Researcher: The target is the transcriptional regulator MraZ from Actinomycetota: MVIAGGRWCPLPSRVETGYQDGDHVFVGVHERQLDPKGRLALPAAFRPRLEPRCYLAFGQDMCVDVLSAEAFEAEAAEVLAKVRRGEMDRNQMRALASNMVEVSIDAQGRINIEEQLRAYAGLSLNSKVVVSGAFDRVEIWEPLRFGRINTKGTVQIAGADA

The starting binder is a nanobody: QVQLQESGGGLVQAGGSLRLSCAASGSTFSRDIYGWYRQAPGKEREFVAAISSDGSTYYRDSVKGRFTISRDNAKNTVYLQMNSLKPEDTAVYYCAAWVKKGKFAVVYWGQGTQVTVSS

The two are predicted to dock like this:
């Protein structure tokens, strides 16, 4: 970065190589058990970016989305920018915000998934769930739904050939 | 904005049947997920059934085989056929819609309709 004409300017460098931070993405698939109280132990690989609290939401395909505080703030900033540009009205913004739930991660790395989110995602108490990284978020799935969505996505990628 | 109007509730004898309707407006009905929840006095609202945009159905275990959720995209209406009703099915039944908004779904609720099953 250089100063030119009394303003900050980005360097005219063509390359910012090799330092993209992999800590900004979630990847990998894990099986976990939902306990009798609706709590779920997060995979250890996901905890550093989700602690001490994260945000739960209704995922678009009947899963539970888990956002880090950083990801939640990025989504909020994008929504606010759309409102400022007139691309989204403030009532749509309020509806989105009211449908997110802040949850604390306890000392054992568990989050509580409330009944409405469990019902939406088909998560039964005392059952197996799939905890999957989805790059900018973590998703919690009922295992059979996860299998169907993965099969559907694979077919769509194959059908979208060049 | 999405609006949901339930109807079809009432008083029925145990073993009887009712059909609940939920008329939706202000949404792209065919793309959204719809469901039914219920709330008995002194209890938390609980899931009953849901139907996805592709027609896949999901049920609470205690109603599976007795209740059937369906949708009519031409009428923007979701139905809950409730057969073999039991006194424990007594509750206010709420229609819910999960409307896709960007990366997330937003839930909207109806006003509720009372179902009372007498023994």
């Amino acid at each position: 970065m250089v100063i030119a004409g009394g303003r900050w300017c980005p360097l005219p460098s063509r390359v910012e190589t090799g330092y993209q931070d992999g800590d900004h993405v979630f990847v990998g698939v894990h099986e976990r058990q939902l306990d009798p109280k609706g709590r779920l132990a997060l995979p250890a690989a996901f905890r550093p970016r989700l602690e001490p609290r994260c945000y739960l939401a209704f995922g678009q395909d009947m899963c539970v989305d888990v956002l880090s505080a950083e990801a939640f703030e990025a989504e909020a900033a994008e929504v606010l920018a759309k409102v400022r540009r007139g691309e989204m009205d403030r009532n749509q913004m309020r509806a989105l915000a009211s449908n997110m739930v802040e949850v604390s991660i306890d000392a054992q790395g568990r989050i509580n998934i409330e009944e409405q989110l469990r019902a939406y995602a088909g998560l039964s108490l005392n059952s197996k769930v799939v905890v999957s990284g989805a790059f900018d978020r973590v998703e919690i799935w009922e295992p059979l739904r996860f299998g169907r969505i993965n099969t559907k996505g694979t077919v769509q990628i194959a059908g979208a050939d060049a | 904005q999405v609006q949901l109007q339930e109807s079809g509730g009432g008083l029925v004898q145990a073993g009887g049947s009712l059909r609940l309707s939920c008329a939706a407006s202000g949404s792209t009905f065919s793309r959204d997920i719809y469901g039914w929840y219920r709330q008995a006095p002194g209890k938390e609202r609980e899931f009953v059934a849901a139907i996805s945009s592709d027609g896949s159905t999901y049920y609470r275990d205690s109603v599976k085989g007795r209740f059937t959720i369906s949708r009519d995209n031409a009428k923007n209406t979701v139905y809950l056929q409730m057969n073999s009703l039991k006194p424990e099915d007594t509750a206010v039944y709420y229609c819910a819609a999960w409307v896709k908004k960007g990366k997330f779904a937003v839930v909207y609720w109806g006003q509720g309709t009372q179902v009372t099953v007498s023994s």

Where do they meet?

Modeller: Mostly along the binder's CDR3, numbering sequentially rather than by an antibody scheme. It lies against the target strand carrying A57 and F58 and the helix carrying A95, L96 and N99, and reaches acidic E75 and D136. CDR1, CDR2 and the framework touch target M62, A119, Y120, R145 and R148. All structures and outcomes here are computed rather than measured, with binding predicted from how a model rates the interface.

Researcher: The first round is K101L. The binder's K101, in CDR3, only grazes target Q92 and L96. What happens?

Modeller: Predicted affinity rises, and K101L enters the parent sequence. Leucine settles against both residues, so a closer fit to this helix may contribute.

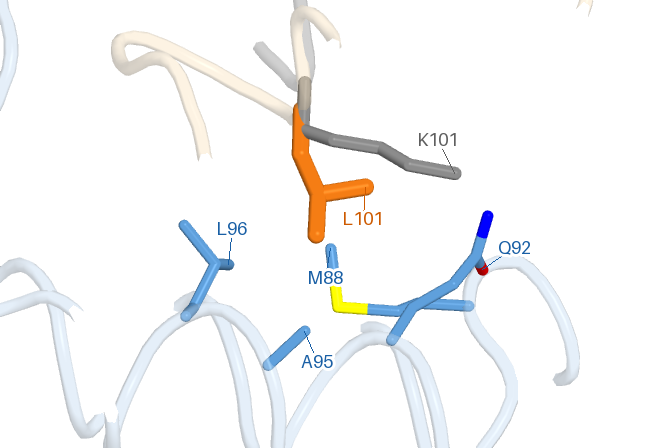
K101L beside target M88, Q92, A95 and L96, with the old side chain gray, the new one orange and target residues blue. Dashes in these pictures mark polar contacts in a single prediction; only those that persist from model to model count as bonds in the text.

Researcher: What about L101R, replacing the leucine that now rests on target Q92 and L96?

Modeller: Predicted affinity is about the same, and leucine stays. Arginine makes only glancing contact, as lysine did, so those contacts alone don't explain the previous gain.

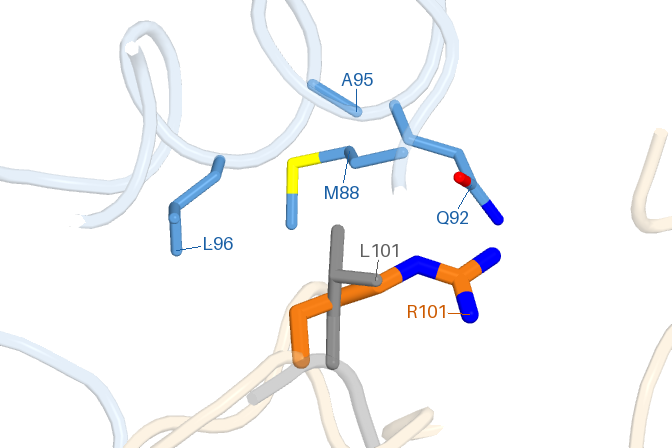
L101R beside target M88, Q92, A95 and L96.

Researcher: Next is F104G+V106N, in CDR3. F104 touches target A57, D65, L67, E75, L96 and M100, while V106 touches target A95, L96 and N99.

Modeller: This is a far poorer predicted binder and is dropped. The model cannot place it reliably, so there are no new contacts to describe. Losing nonpolar surface is a likely cause, but neither substitution can be singled out.

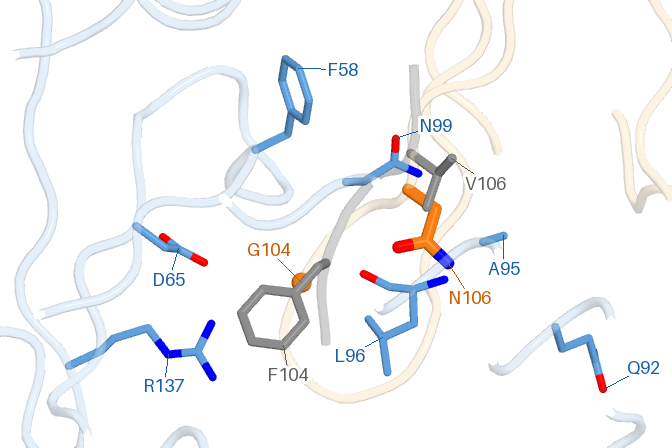
F104G+V106N with target F58, D65, Q92, A95, L96, N99 and R137.

Researcher: In CDR1, I33 leans on target M62. How does I33L fare?

Modeller: It is about as likely to bind, by the model, so I33 remains. Leucine keeps target M62 and also reaches Y120, with no evident benefit from the added contact.

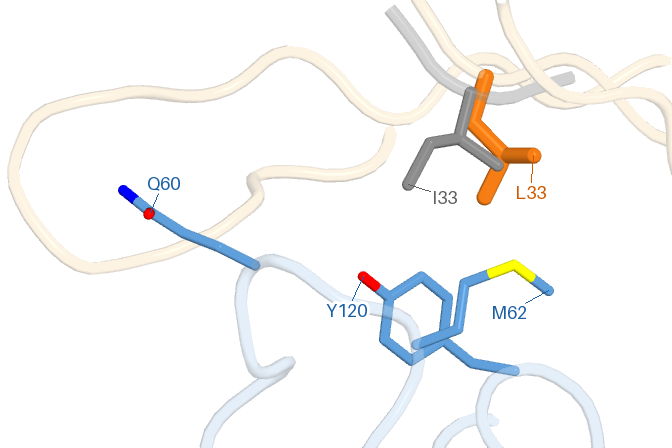
I33L near target Q60, M62 and Y120.

Researcher: And A50Y+F104Y? A50, in CDR2, touches target M62, and F104 occupies the pocket around target A57, L67 and M100.

Modeller: Predicted affinity holds level, and the parent sequence is unchanged. Each tyrosine keeps its predecessor's contacts, though binder W98 loses target F58. Both seem to be accommodated, but opposing effects could be cancelling.

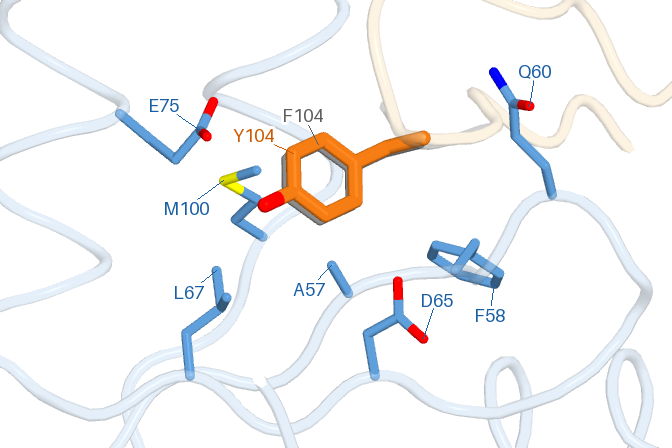
F104Y among target A57, F58, Q60, D65, L67, E75 and M100.

Researcher: F104L takes the aromatic ring out of that same pocket. What follows?

Modeller: The variant is expected to bind about equally well, and F104 stays. Leucine touches only target L96 and M100, and binder K103 loses its salt bridge to target E75. A smaller hydrophobic side chain apparently suffices here.

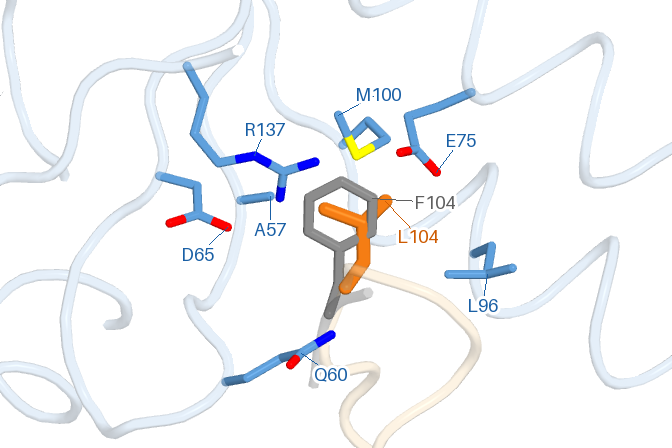
F104L among target A57, Q60, D65, E75, L96, M100 and R137.

Researcher: What does V106Q do? The valine sits against target A95, L96 and N99.

Modeller: Predicted affinity falls, so valine is kept. Glutamine touches target A95 and hydrogen bonds to the backbone of A95 and L96, but binder V107 loses its backbone hydrogen bond to target N99. The longer, polar side chain may shift the loop, costing more than its new bonds return.

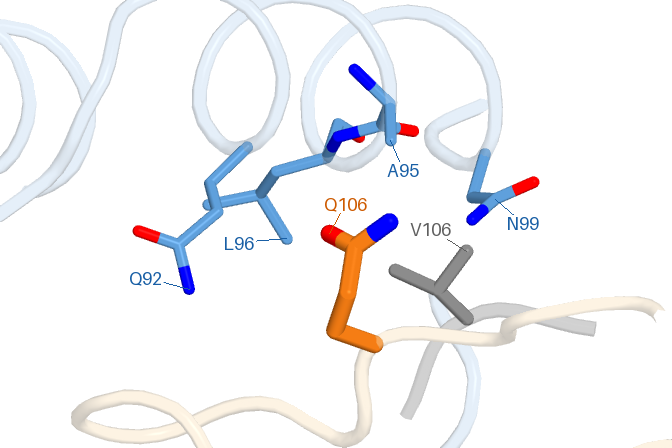
V106Q against target Q92, A95, L96 and N99.

Researcher: And V106Y, putting a ring where valine meets that helix?

Modeller: It is a poorer predicted binder than the parent sequence and is set aside. Tyrosine still touches target A95, L96 and N99, so the contacts don't explain the decline. Its bulk may fit less comfortably.

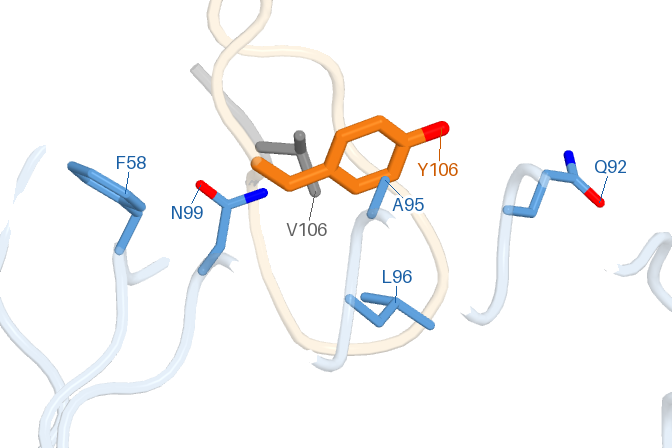
V106Y with target F58, Q92, A95, L96 and N99.

Researcher: V106R brings a positive charge to valine's place beside target A95, L96 and N99. How does it compare?

Modeller: By the model it is far less likely to bind, and valine remains. No dependable bound arrangement emerges. Burying a long, charged side chain against an uncharged patch would plausibly be costly.

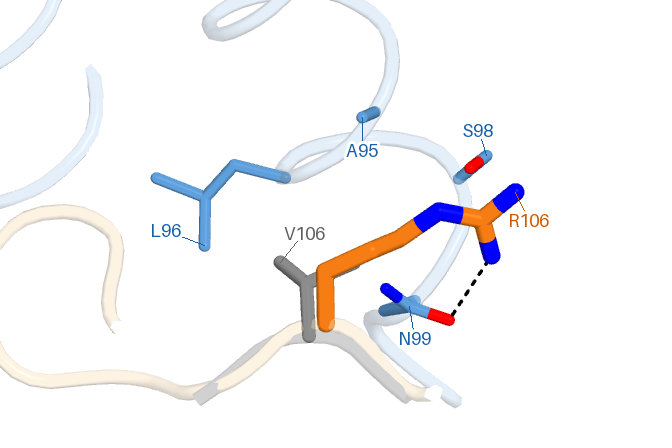
V106R with target A95, L96, S98 and N99.

Researcher: In CDR2, Y58 lies against target M62, R145 and R148. What comes of Y58R?

Modeller: There is little change in predicted affinity, and Y58 is retained. Arginine instead hydrogen bonds to the backbone of target A119 and Y120 and touches G122. One set of interactions may compensate for the other.

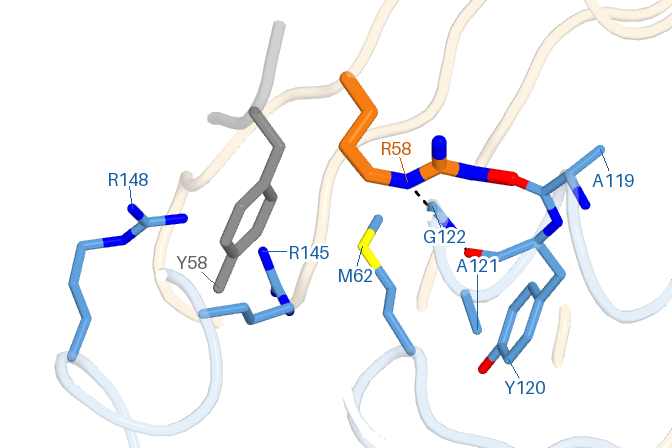
Y58R near target M62, A119, Y120, A121, G122, R145 and R148.

Researcher: The next round is L101I+K103R. L101 rests on target Q92 and L96, and K103, also in CDR3, forms salt bridges with target E75 and D136.

Modeller: This is expected to be a stronger binder, and it becomes the parent sequence. Isoleucine keeps leucine's partners, and arginine keeps both salt bridges while coming close to the target's positively charged R137. Branching at 101 or arginine's broader charged group might improve the fit, but this round cannot separate them.

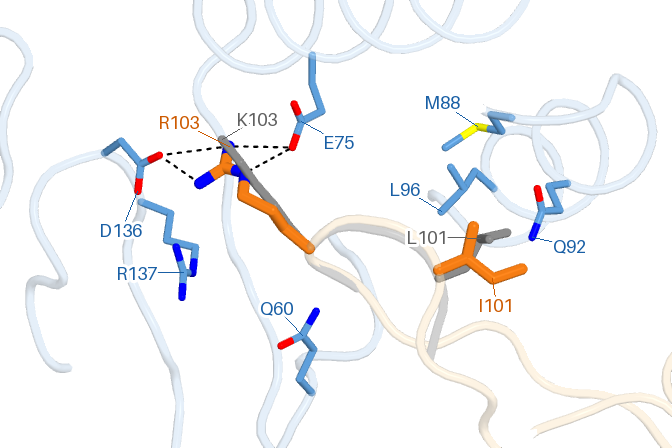
L101I+K103R with target Q60, E75, M88, Q92, L96, D136 and R137.

Researcher: What about I33T, making the CDR1 residue on target M62 smaller and more polar?

Modeller: It is a comparable predicted binder, so I33 stays. Threonine has no lasting target contact. Elsewhere, binder Y37 gains a hydrogen bond to the target's Y120 backbone, binder I101 reaches target M88, and binder W98 loses target F58. Position 33 seems to contribute little.

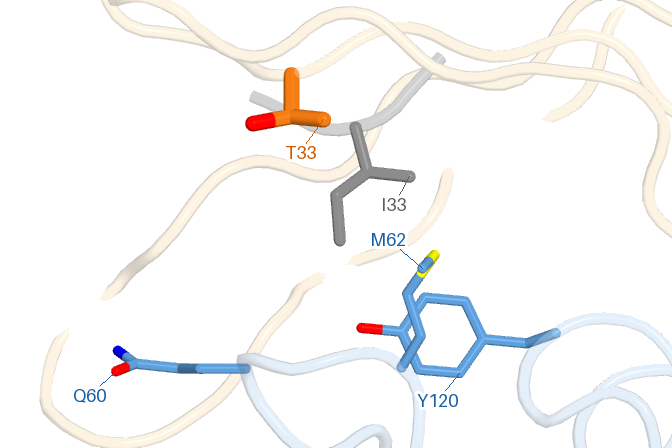
I33T near target Q60, M62 and Y120.

Researcher: In CDR3, V107 touches target F58, and its backbone hydrogen bonds to target N99. What is the effect of V107F?

Modeller: A weaker binder is expected, and it is not carried forward. Phenylalanine keeps both interactions and adds target Q116, but binder D54, in CDR2, loses its salt bridge with target K152. The ring may tilt the nanobody enough to disturb that contact.

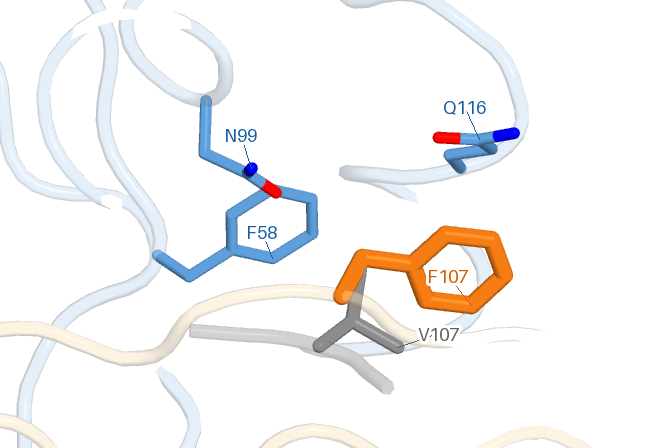
V107F beside target F58, N99 and Q116.

Researcher: V106L adds one carbon to the side chain on target A95, L96 and N99. What happens?

Modeller: Predicted affinity falls sharply, and the parent sequence stands. Leucine touches target A95 and L96 but not N99. Binder I101 loses target L96, although framework F47 gains target A119. Being hydrophobic is apparently not enough: the results at 106 suggest a need for valine's compact shape, branched close to the backbone.

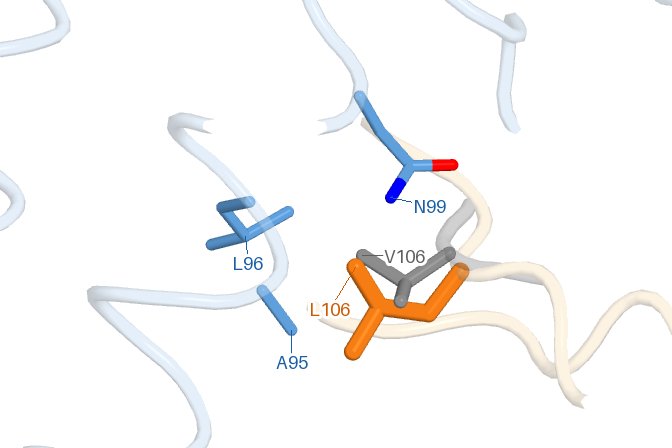
V106L against target A95, L96 and N99.

Researcher: Near the start of CDR3, W98 contacts target F58 and Y120. How does W98A fare?

Modeller: It is a far better predicted binder and becomes the parent sequence. Alanine touches only target Y120. In the framework, Y37 now rests on target Y120 too, and E44 meets target E115 despite their like charges. Removing the bulky indole probably lets the framework approach more closely.

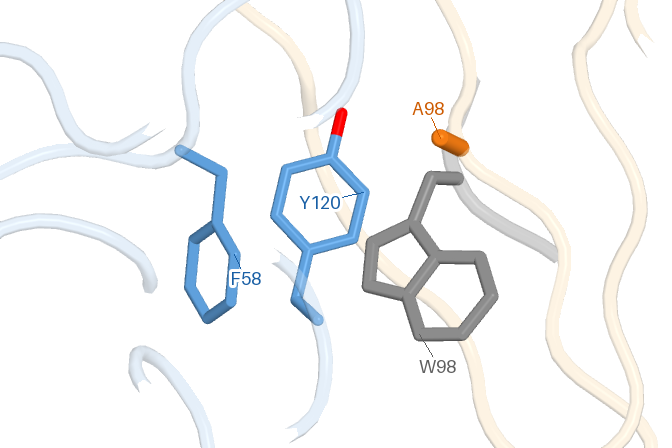
W98A beside target F58 and Y120.

Researcher: Then R103Q. R103 has salt bridges to target E75 and D136, and a backbone hydrogen bond to target R137, whose positive charge is nearby.

Modeller: Predicted affinity hardly moves, and R103 stays. Glutamine loses the salt bridges but still touches target E75 and keeps the backbone bond, while binder F104 gains target D65. Relief of repulsion may offset the lost attraction.

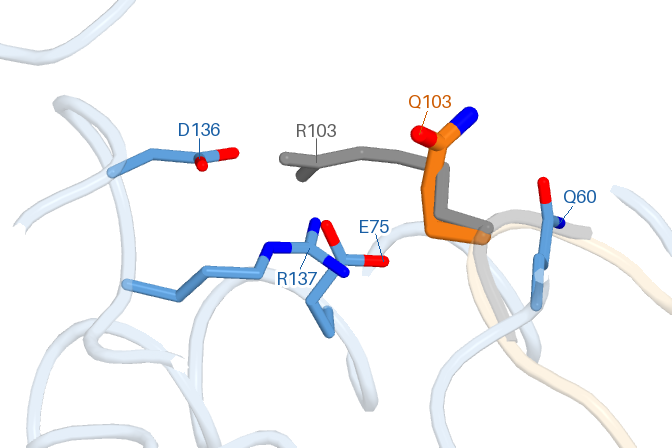
R103Q among target Q60, E75, D136 and R137.

Researcher: And A98L+F104E? A98 touches target Y120. F104 contacts target A57, L67, E75, L96, M100 and R137, with a backbone hydrogen bond to Q60.

Modeller: The model makes this much less likely to bind, so neither substitution is kept. Leucine touches target M62 and Y120. Glutamate retains target A57, L96 and the Q60 bond and forms a salt bridge with R137, but sits near acidic D65 and E75. Binder Y37 and A50 gain contacts, while binder R103 loses its bonds to target E75 and R137, and binder S56 its bond to target K152. Repulsion in the pocket and renewed bulk at 98 could both contribute.

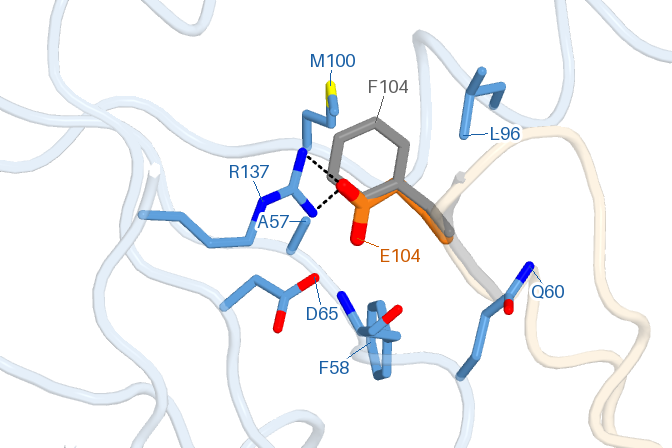
F104E among target A57, F58, Q60, D65, L96, M100 and R137.

Researcher: Which design is best overall?

Modeller: The one carrying W98A+K101I+K103R relative to the start. It is a far better predicted binder, with a confidently modelled interface: QVQLQESGGGLVQAGGSLRLSCAASGSTFSRDIYGWYRQAPGKEREFVAAISSDGSTYYRDSVKGRFTISRDNAKNTVYLQMNSLKPEDTAVYYCAAAVKIGRFAVVYWGQGTQVTVSS

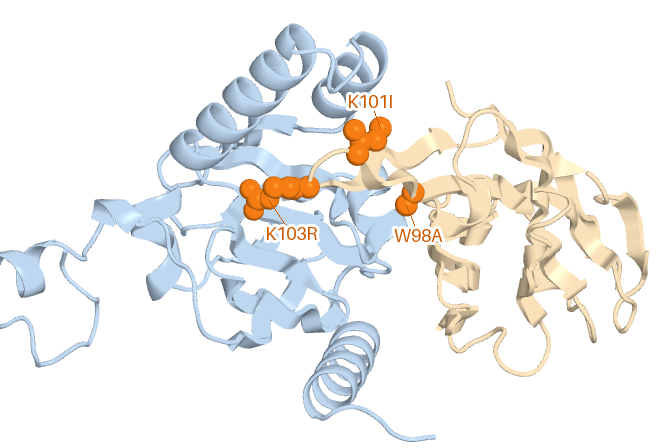
The whole final complex, with the target pale blue, the binder pale orange and side chains that differ from the start as orange spheres.

Researcher: So what does this target want from a binder?

Modeller: The predictions favor a closely fitted CDR3, with backbone hydrogen bonds from binder A105 to target F58 and from binder V107 to target N99. Binder position 106 looks strictest, preferring valine to glutamine, tyrosine, arginine and even leucine. Valine also beats phenylalanine at 107. At 104, phenylalanine or leucine suits a pocket that is largely hydrophobic but has acidic neighbours. At 98, small alanine is strongly favored over tryptophan, probably because it lets the framework reach the target.

Isoleucine at 101 and arginine at 103 are favored as a pair, though the charge at 103 appears dispensable, and positions 33 and 58 tolerate the alternatives tried. The predictions argue against bulk at 98, 106 and 107 and, less certainly because each came with another substitution, against glycine or glutamate at 104.